The target is a DUF3634 family protein from Luteolibacter, possibly just one domain of it.

Target sequence: MLWFLKLTSALVLVIREGRLEVAKGNLPAHSRRAVEELLAGASVRDATLHTDGSGRIHFSRQVPRDLHQRLRNVLAST

Starting antibody Fv, with heavy (HC) and light (LC) chains each numbered sequentially: VH: EVQLQQSGPELVKPGASVKISCKASGYTFTNNIFNWMKQSPEKSLEWIGEINLNTGKTTDNQKFKAKATLTVDKSSSTAYMQLKSLTSEDSAVYYCARDDSPYWGQGTSVTVSS VL: DIVLTQSPASLAVSLGQRATISCRASESVSYDGFSWLQWYQQKPGQPPKVLIYAGSKLLSGVPARFSGSGSGTDFSLNIHPVEEDDIAMYFCQQADSYPTTFGGGTKLEIK

Folding the sequences together gives this model.
């Protein structure tokens, strides 16, 4: 139920059943692997990551807070 | 811009089933997800579930799990919702919407009468 | 399920005045500086149409006289100045948690 994100975000990442899907935008293979490793290490099953109009990355509640900066660092190097 | 065209109104008897269609046309992004909503006569809106056009995978509102079955036909960019074992409580307008458009389908009225 | 309670259920406002519609959530729908709350307009005989996403952000093409505010559990839609074209039902929706849910609606009329 996040269709407005695809209208307004440059990047939308969805985790479903522990699998990363790129719902909008591009994610280089190295960044995809790094994100997958971080999320698997924390057993994240269902979550959303998206950019806002300023390019800031927002995380849904299912993403542990201790991963937020690490995930931002990975996504900023793309 | 995505346009959504739903099938026409349905007048059916209790216990029957109906299948509502929602055909998408126009520009689309990847990972096209169709959502279905019910609007009862008192104007309340309820989310029924979502289905991914590309994979056929669904996320269903548990309240509607036994009532509604969501399917897709990728080749025609069409989503379907089947409502079974209809009762008067199922009389409503049903809407489809996609996650890449702010515009909903025009709605499909279902009237269940004895 | 997160319950959204809108108030008032019905509102009559003079042309040119301000209309304020409230939406209260049973649990916070804001996280990480982002509010998972939308506002919809539904004119008679038409499907709902998104006006505002993320609590306060207008979709392209929506007039600036619409505004959204709030965070957490309390949100408001403001219409100022109210025009005749604004006669409609208004709904809030949260997308923070499955299942996504809607408020009961507010009918706006011109008195």
């Amino acid at each position: 139920m996040l269709w407005f994100l695809k209208l307004t975000s440059a990047l939308v990442l969805v985790i479903r059943e522990g699998r990363l899907e790129v719902a909008k935008g591009n994610l280089p293979a190295h960044s995809r692997r790094a994100v997958e490793e971080l999320l698997a290490g924390a057993s994240v099953r269902d979550a959303t990551l998206h950019t806002d109009g300023s390019g800031r990355i927002h995380f849904s509640r299912q993403v542990p807070r201790d991963l937020h900066q690490r995930l931002r660092n990975v996504l900023a190097s793309t | 811009e995505v346009q959504l065209q739903q099938s026409g109104p349905e007048l059916v008897k209790p216990g029957a089933s109906v299948k509502i269609s929602c055909k998408a046309s126009g520009y689309t992004f990847t990972n096209n997800i169709f959502n279905w909503m019910k609007q009862s006569p008192e104007k309340s809106l309820e989310w029924i579930g979502e289905i991914n056009l590309n994979t056929g995978k669904t996320t269903d509102n548990q309240k509607f799990k036994a009532k509604a079955t969501l399917t897709v036909d990728k080749s025609s960019s069409t989503a379907y919702m089947q409502l079974k074992s209809l009762t008067s409580e199922d009389s409503a307008v049903y809407y489809c919407a996609r996650d890449d458009s702010p515009y909903w389908g025009q709605g499909t009225s279902v009237t269940v009468s004895s | 399920d997160i319950v959204l309670t809108q108030s008032p259920a019905s509102l009559a406002v003079s042309l040119g005045q301000r209309a304020t519609i409230s939406c209260r959530a049973s649990e916070s729908v804001s996280y990480d500086g982002f509010s998972w709350l939308q506002w919809y307009q539904q004119k008679p005989g038409q499907p709902p149409k998104v006006l505002i996403y993320a609590g306060s952000k207008l979709l392209s093409g929506v007039p600036a006289r619409f505004s959204g505010s709030g965070s957490g559990t309390d949100f408001s839609l403001n219409i100022h100045p109210v025009e005749e074209d604004d006669i409609a039902m208004y709904f809030c929706q949260q997308a923070d948690s499955y299942p996504t849910t809607f408020g009961g609606g507010t009918k706006l009329e011109i008195k």

All structures and binding effects described here were predicted by computer, not measured.

## Mutant 1: LC Y98→I

The calculation was indifferent to LC Y98→I in CDR-L3. The tyrosine had grazed target M1, whereas isoleucine rested against target R16 and D46. Elsewhere, HC N52 gained a hydrogen bond to target E21, while HC D99 lost its salt bridge to target K6. Gains and losses may have canceled, and the starting design remained the baseline.

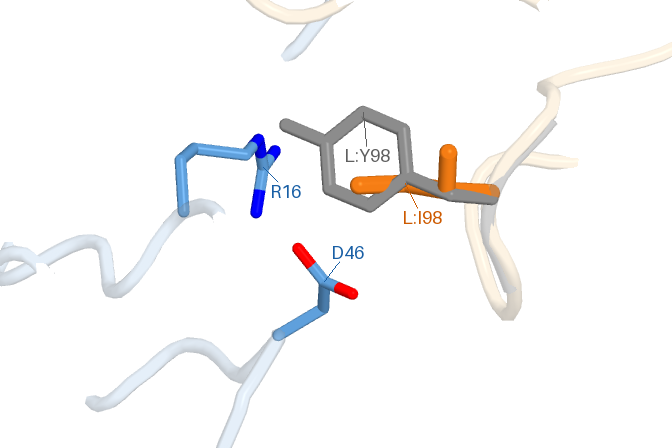
LC Y98→I near target R16 and D46, with the old binder overlaid on the new pose, the old side chain gray, the new one orange and target residues blue. Dashes in these pictures mark polar contacts in a single prediction; only those that persist from model to model count as bonds in the text.

## Mutant 2: HC D100→S and LC F34→L

Pairing HC D100→S in CDR-H3 with LC F34→L in CDR-L1 was strongly disfavored. The aspartate had only brushed target W3 and L7, but the phenylalanine had lain against target L5, H50 and H58. The mutant could not be placed reliably on the target. Losing the aromatic ring is a plausible cause, though neither swap was tested alone.

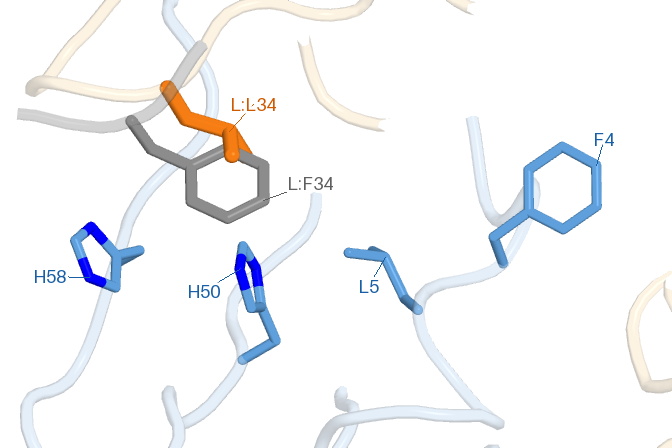
LC F34→L with target F4, L5, H50 and H58.

## Mutant 3: LC D32→P

The calculation came down heavily against LC D32→P in CDR-L1. The aspartate had formed salt bridges with target R56 and R72 and hydrogen bonds with target H58 and the F59 backbone. No dependable binding mode emerged with proline, which lacks both the charge and a backbone NH and may also distort the loop.

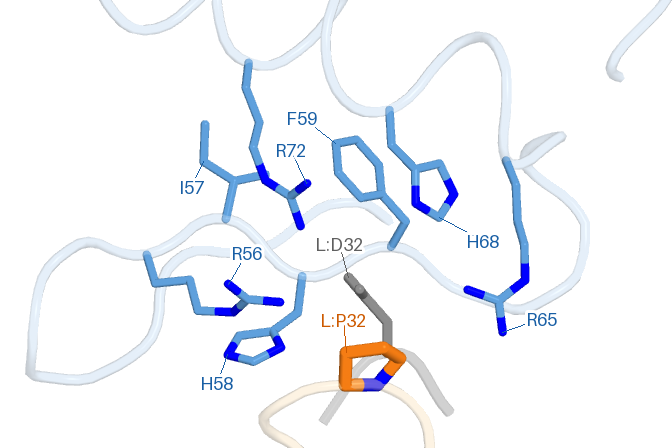
LC D32→P overlaid on the earlier design's pose, with target residues including R56, H58, F59 and R72.

## Mutant 4: HC D99→T

HC D99→T, in CDR-H3, was disfavored. Aspartate had nestled against target L2, W3 and K6, forming a salt bridge with the lysine. Neutral threonine only skimmed L2 and W3, and HC T59 lost its hydrogen bond to target R16. The missing charge pair and looser fit probably both contributed.

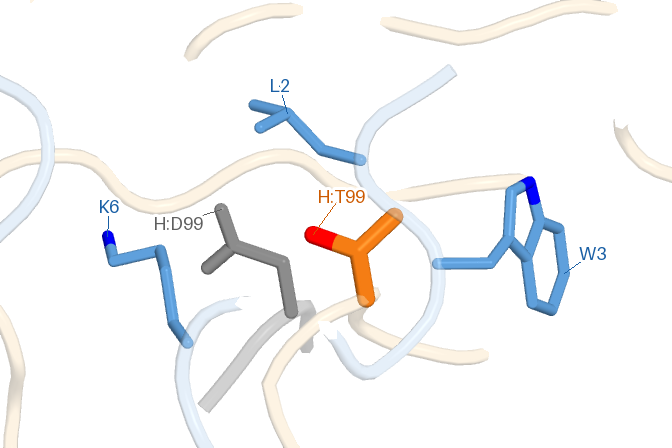
HC D99→T with target L2, W3 and K6.

## Mutant 5: LC F34→Y

The calculation favored LC F34→Y in CDR-L1, making it the new baseline. Tyrosine kept the ring against target H50 and H58, with less contact to L5, and HC D99 gained a backbone-to-backbone hydrogen bond with target F4. The added hydroxyl had no evident bonding partner, so the benefit may have come from a small shift in how the antibody sat.

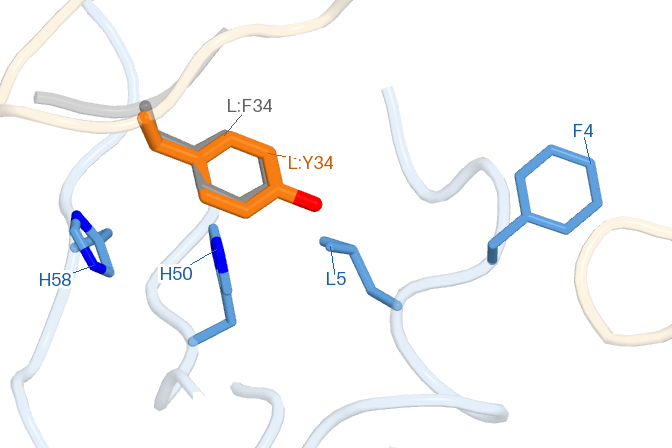
LC F34→Y with target F4, L5, H50 and H58.

## Mutant 6: LC W36→Y and LC S97→D

Together, LC W36→Y in the framework and LC S97→D in CDR-L3 were favored, and both were carried forward. Tryptophan had leaned on target L5 and H50. Tyrosine gave up L5 but added a hydrogen bond to H50, while LC Y34 reached target D52. LC residue 97 only grazed target M1 before and after. A ring with a hydroxyl is a natural partner for histidine, but the credit belongs to the pair.

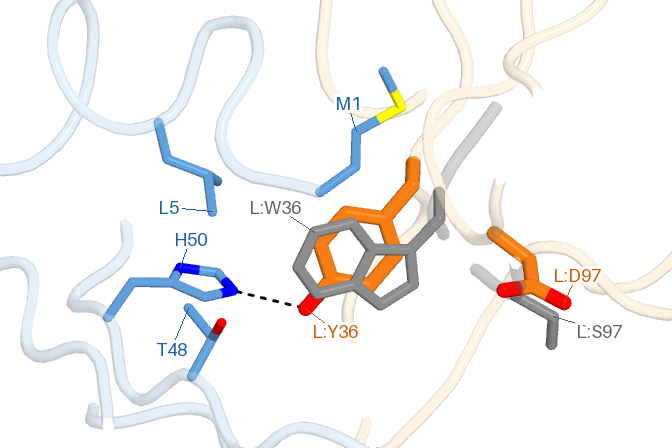
LC W36→Y and LC S97→D with target M1, L5, T48 and H50.

## Mutant 7: HC D99→Y

HC D99→Y in CDR-H3 was sharply disfavored by the calculation. Tyrosine lay against target L2 and W3 and kept the backbone hydrogen bond to F4, but the salt bridge to K6 vanished. HC N31 also lost its hydrogen bond to that lysine. With threonine disfavored too, this site appears to prefer a compact acid.

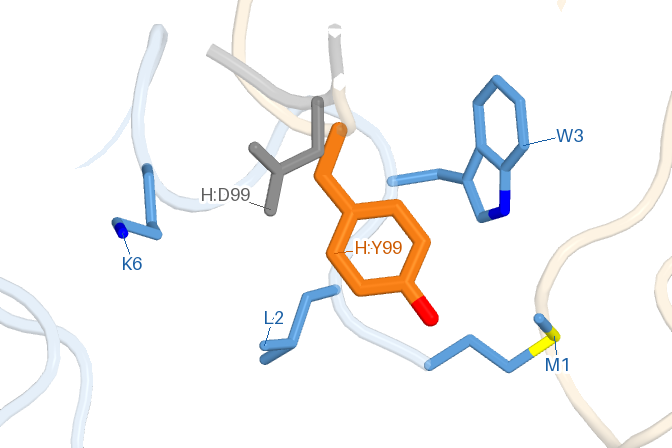
HC D99→Y with target M1, L2, W3 and K6.

## Mutant 8: HC P102→R

The calculation disfavored HC P102→R in CDR-H3. Both residues touched target L7, and HC D100 gained contacts with target W3 and F4. However, HC N31, M37 and W47 lost their holds on target K6, W3 and M1, respectively. Proline may help shape the loop, and a charged side chain is a poor match for leucine.

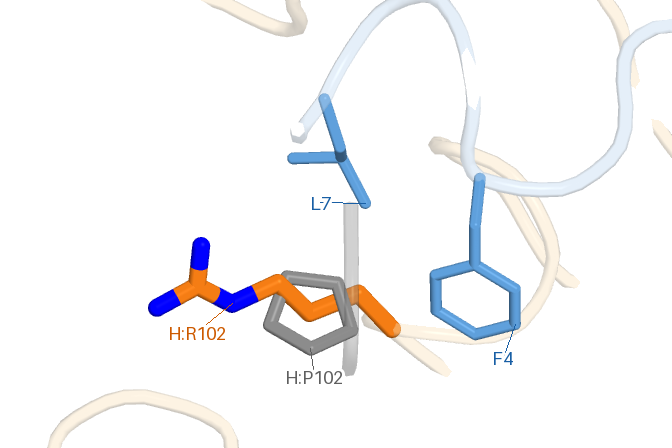
HC P102→R with target F4 and L7.

## Mutant 9: HC I33→L

HC I33→L in CDR-H1 was neither favored nor disfavored. Isoleucine had brushed target L2 and K6, and leucine settled more firmly against L2. Meanwhile, HC W47 slipped from target M1 and LC Y34 from target L5. The two similar hydrophobic residues seemed interchangeable, and isoleucine stayed.

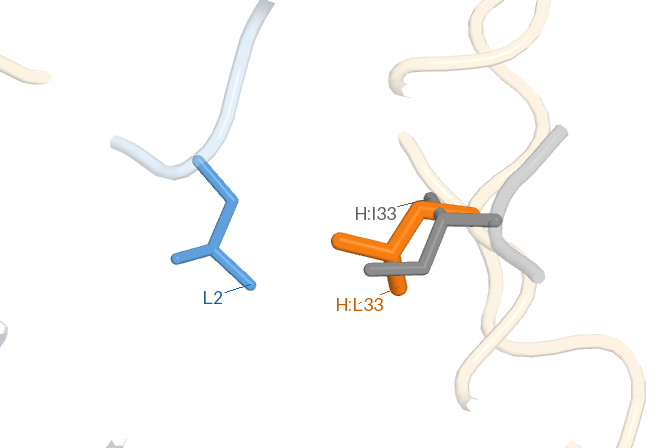
HC I33→L with target L2.

## Mutant 10: LC G33→D and LC A95→G

Combining LC G33→D in CDR-L1 with LC A95→G in CDR-L3 left the prediction about level. LC residue 33 was marginal to target H58 in either form. Removing the alanine methyl cost most of its contact with target M1 and W3, and HC D99 traded its backbone bond with target F4 for closer contact with K6. The contacts do not show why these losses were tolerated. Neither swap was kept.

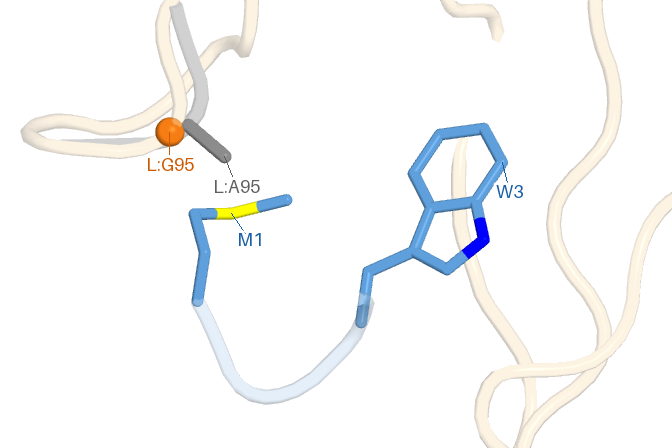
LC A95→G with target M1 and W3.

## Mutant 11: LC L59→I

The calculation had no real preference about the framework swap LC L59→I. Both side chains just reached target L7, as might be expected of similar residues at the rim of an interface. HC W47 lost contact with target M1 at no apparent cost, and the baseline stood.

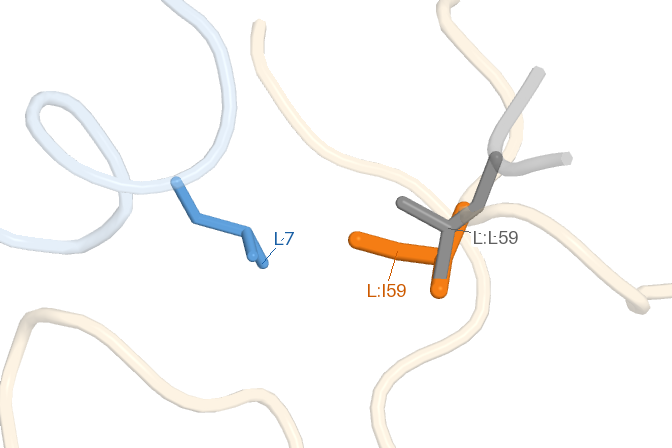
LC L59→I with target L7.

## Mutant 12: HC R98→P

At the base of CDR-H3, HC R98→P was strongly disfavored. Neither residue made lasting contact with the target, yet neighboring HC D99 lost its backbone bond to target F4, and HC N31 its bond to target K6. The harm was presumably indirect, with proline bending a loop that arginine had supported.

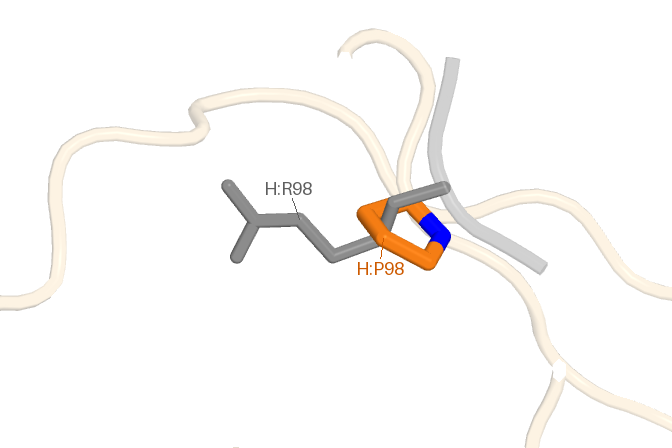
HC R98→P, with no target residue close enough to be drawn.

## Mutant 13: LC Y36→S

The framework swap LC Y36→S was disfavored by the calculation. Tyrosine had both pressed against target H50 and hydrogen-bonded to it, while serine made no steady target contact. LC Y34 also lost touch with target D52. A hydroxyl apparently helps here only on a side chain long enough to deliver it.

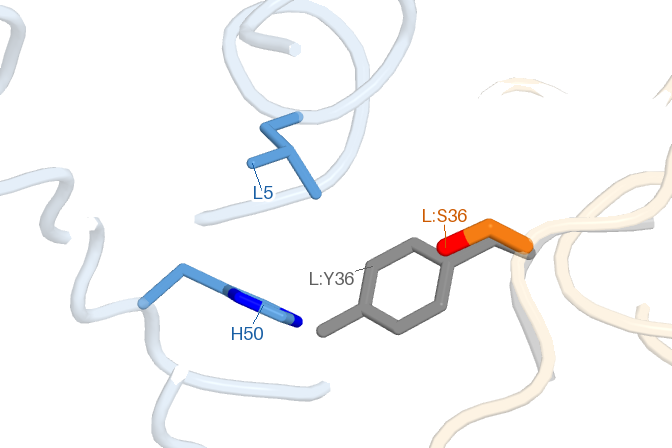
LC Y36→S with target L5 and H50.

## Mutant 14: HC I33→Q and LC D96→G

The calculation went against HC I33→Q in CDR-H1 combined with LC D96→G in CDR-L3. Glutamine retained only a faint touch on target L2, while glycine abolished the aspartate's salt bridge to target R61. LC E27 and Y31 formed new polar links to R61, but LC S30 lost one. The missing acid may explain the result, although a polar residue beside target L2 could also have hurt.

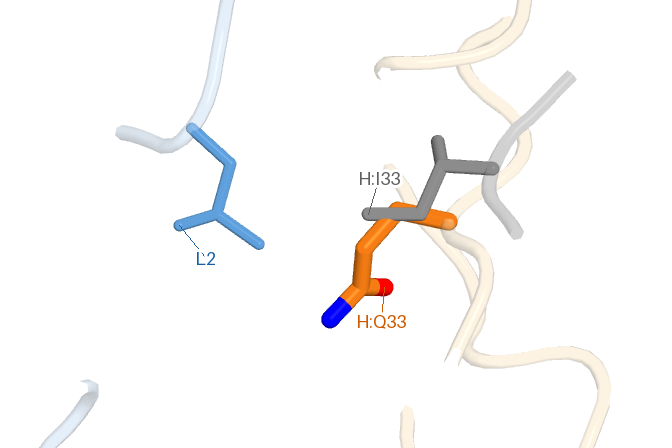
HC I33→Q with target L2.

## Mutant 15: LC Y31→Q

LC Y31→Q in CDR-L1 was favored and joined the baseline. Tyrosine had spread across target F59, S60, R61 and H68, whereas glutamine touched only R61, and LC S30 and D32 each lost a hydrogen bond. On the other chain, HC F29 and N31 gained contact with target K6 and A23, respectively. HC K57 exchanged an awkward closeness to the like-charged target R16 for a salt bridge with E17. The slimmer side chain may have let the whole antibody settle more comfortably.

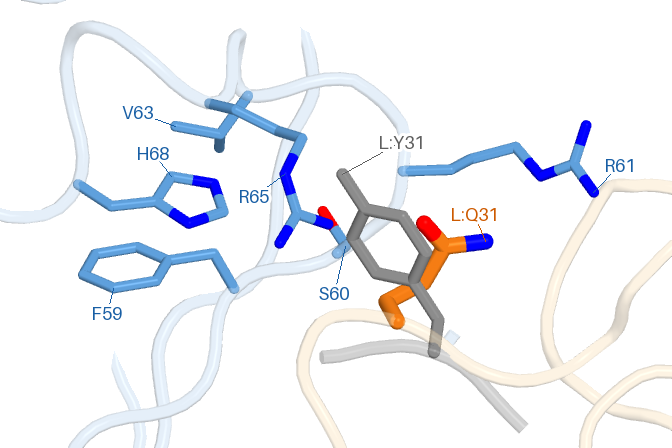
LC Y31→Q with target residues including F59, S60, R61 and H68.

## What this target wants

The best design carried LC Y31→Q, F34→Y, W36→Y and S97→D. The calculation favored it over the start by a large margin and modeled its interface with confidence.

Final sequence: VH: EVQLQQSGPELVKPGASVKISCKASGYTFTNNIFNWMKQSPEKSLEWIGEINLNTGKTTDNQKFKAKATLTVDKSSSTAYMQLKSLTSEDSAVYYCARDDSPYWGQGTSVTVSS VL: DIVLTQSPASLAVSLGQRATISCRASESVSQDGYSYLQWYQQKPGQPPKVLIYAGSKLLSGVPARFSGSGSGTDFSLNIHPVEEDDIAMYFCQQADDYPTTFGGGTKLEIK

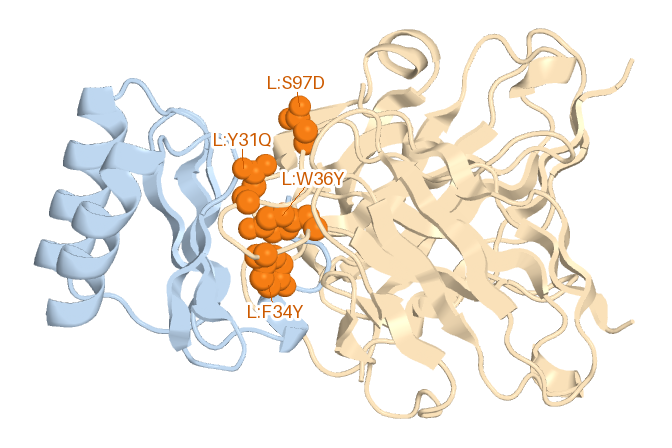
The final complex, with the target pale blue, the binder pale orange and side chains that differ from the start as orange spheres.

The predictions favor acids opposite the target's positive charges: HC D99 at K6 and LC D32 at R56 and R72. In the final model, LC E27, D96 and D97 all paired with target R61, and HC E50 with R16, though none of these was tested in isolation. Target H50 and H58 appear to suit aromatic partners, with tyrosines at LC 34 and 36 in the best design. At LC 31, glutamine was preferred to tyrosine despite touching less of the target.

The largely hydrophobic start of the target, M1 to F4, was cradled by both chains, including HC M37 and D99 and LC V50, A95 and T100. Conservative hydrophobic swaps at HC 33 and LC 59 changed little.

The predictions advise against replacing HC D99 with a neutral residue, shrinking LC 36 to serine, exchanging HC P102 for arginine, or putting proline at LC 32 or HC 98. That last position suggests that a residue can matter for predicted binding without touching the target.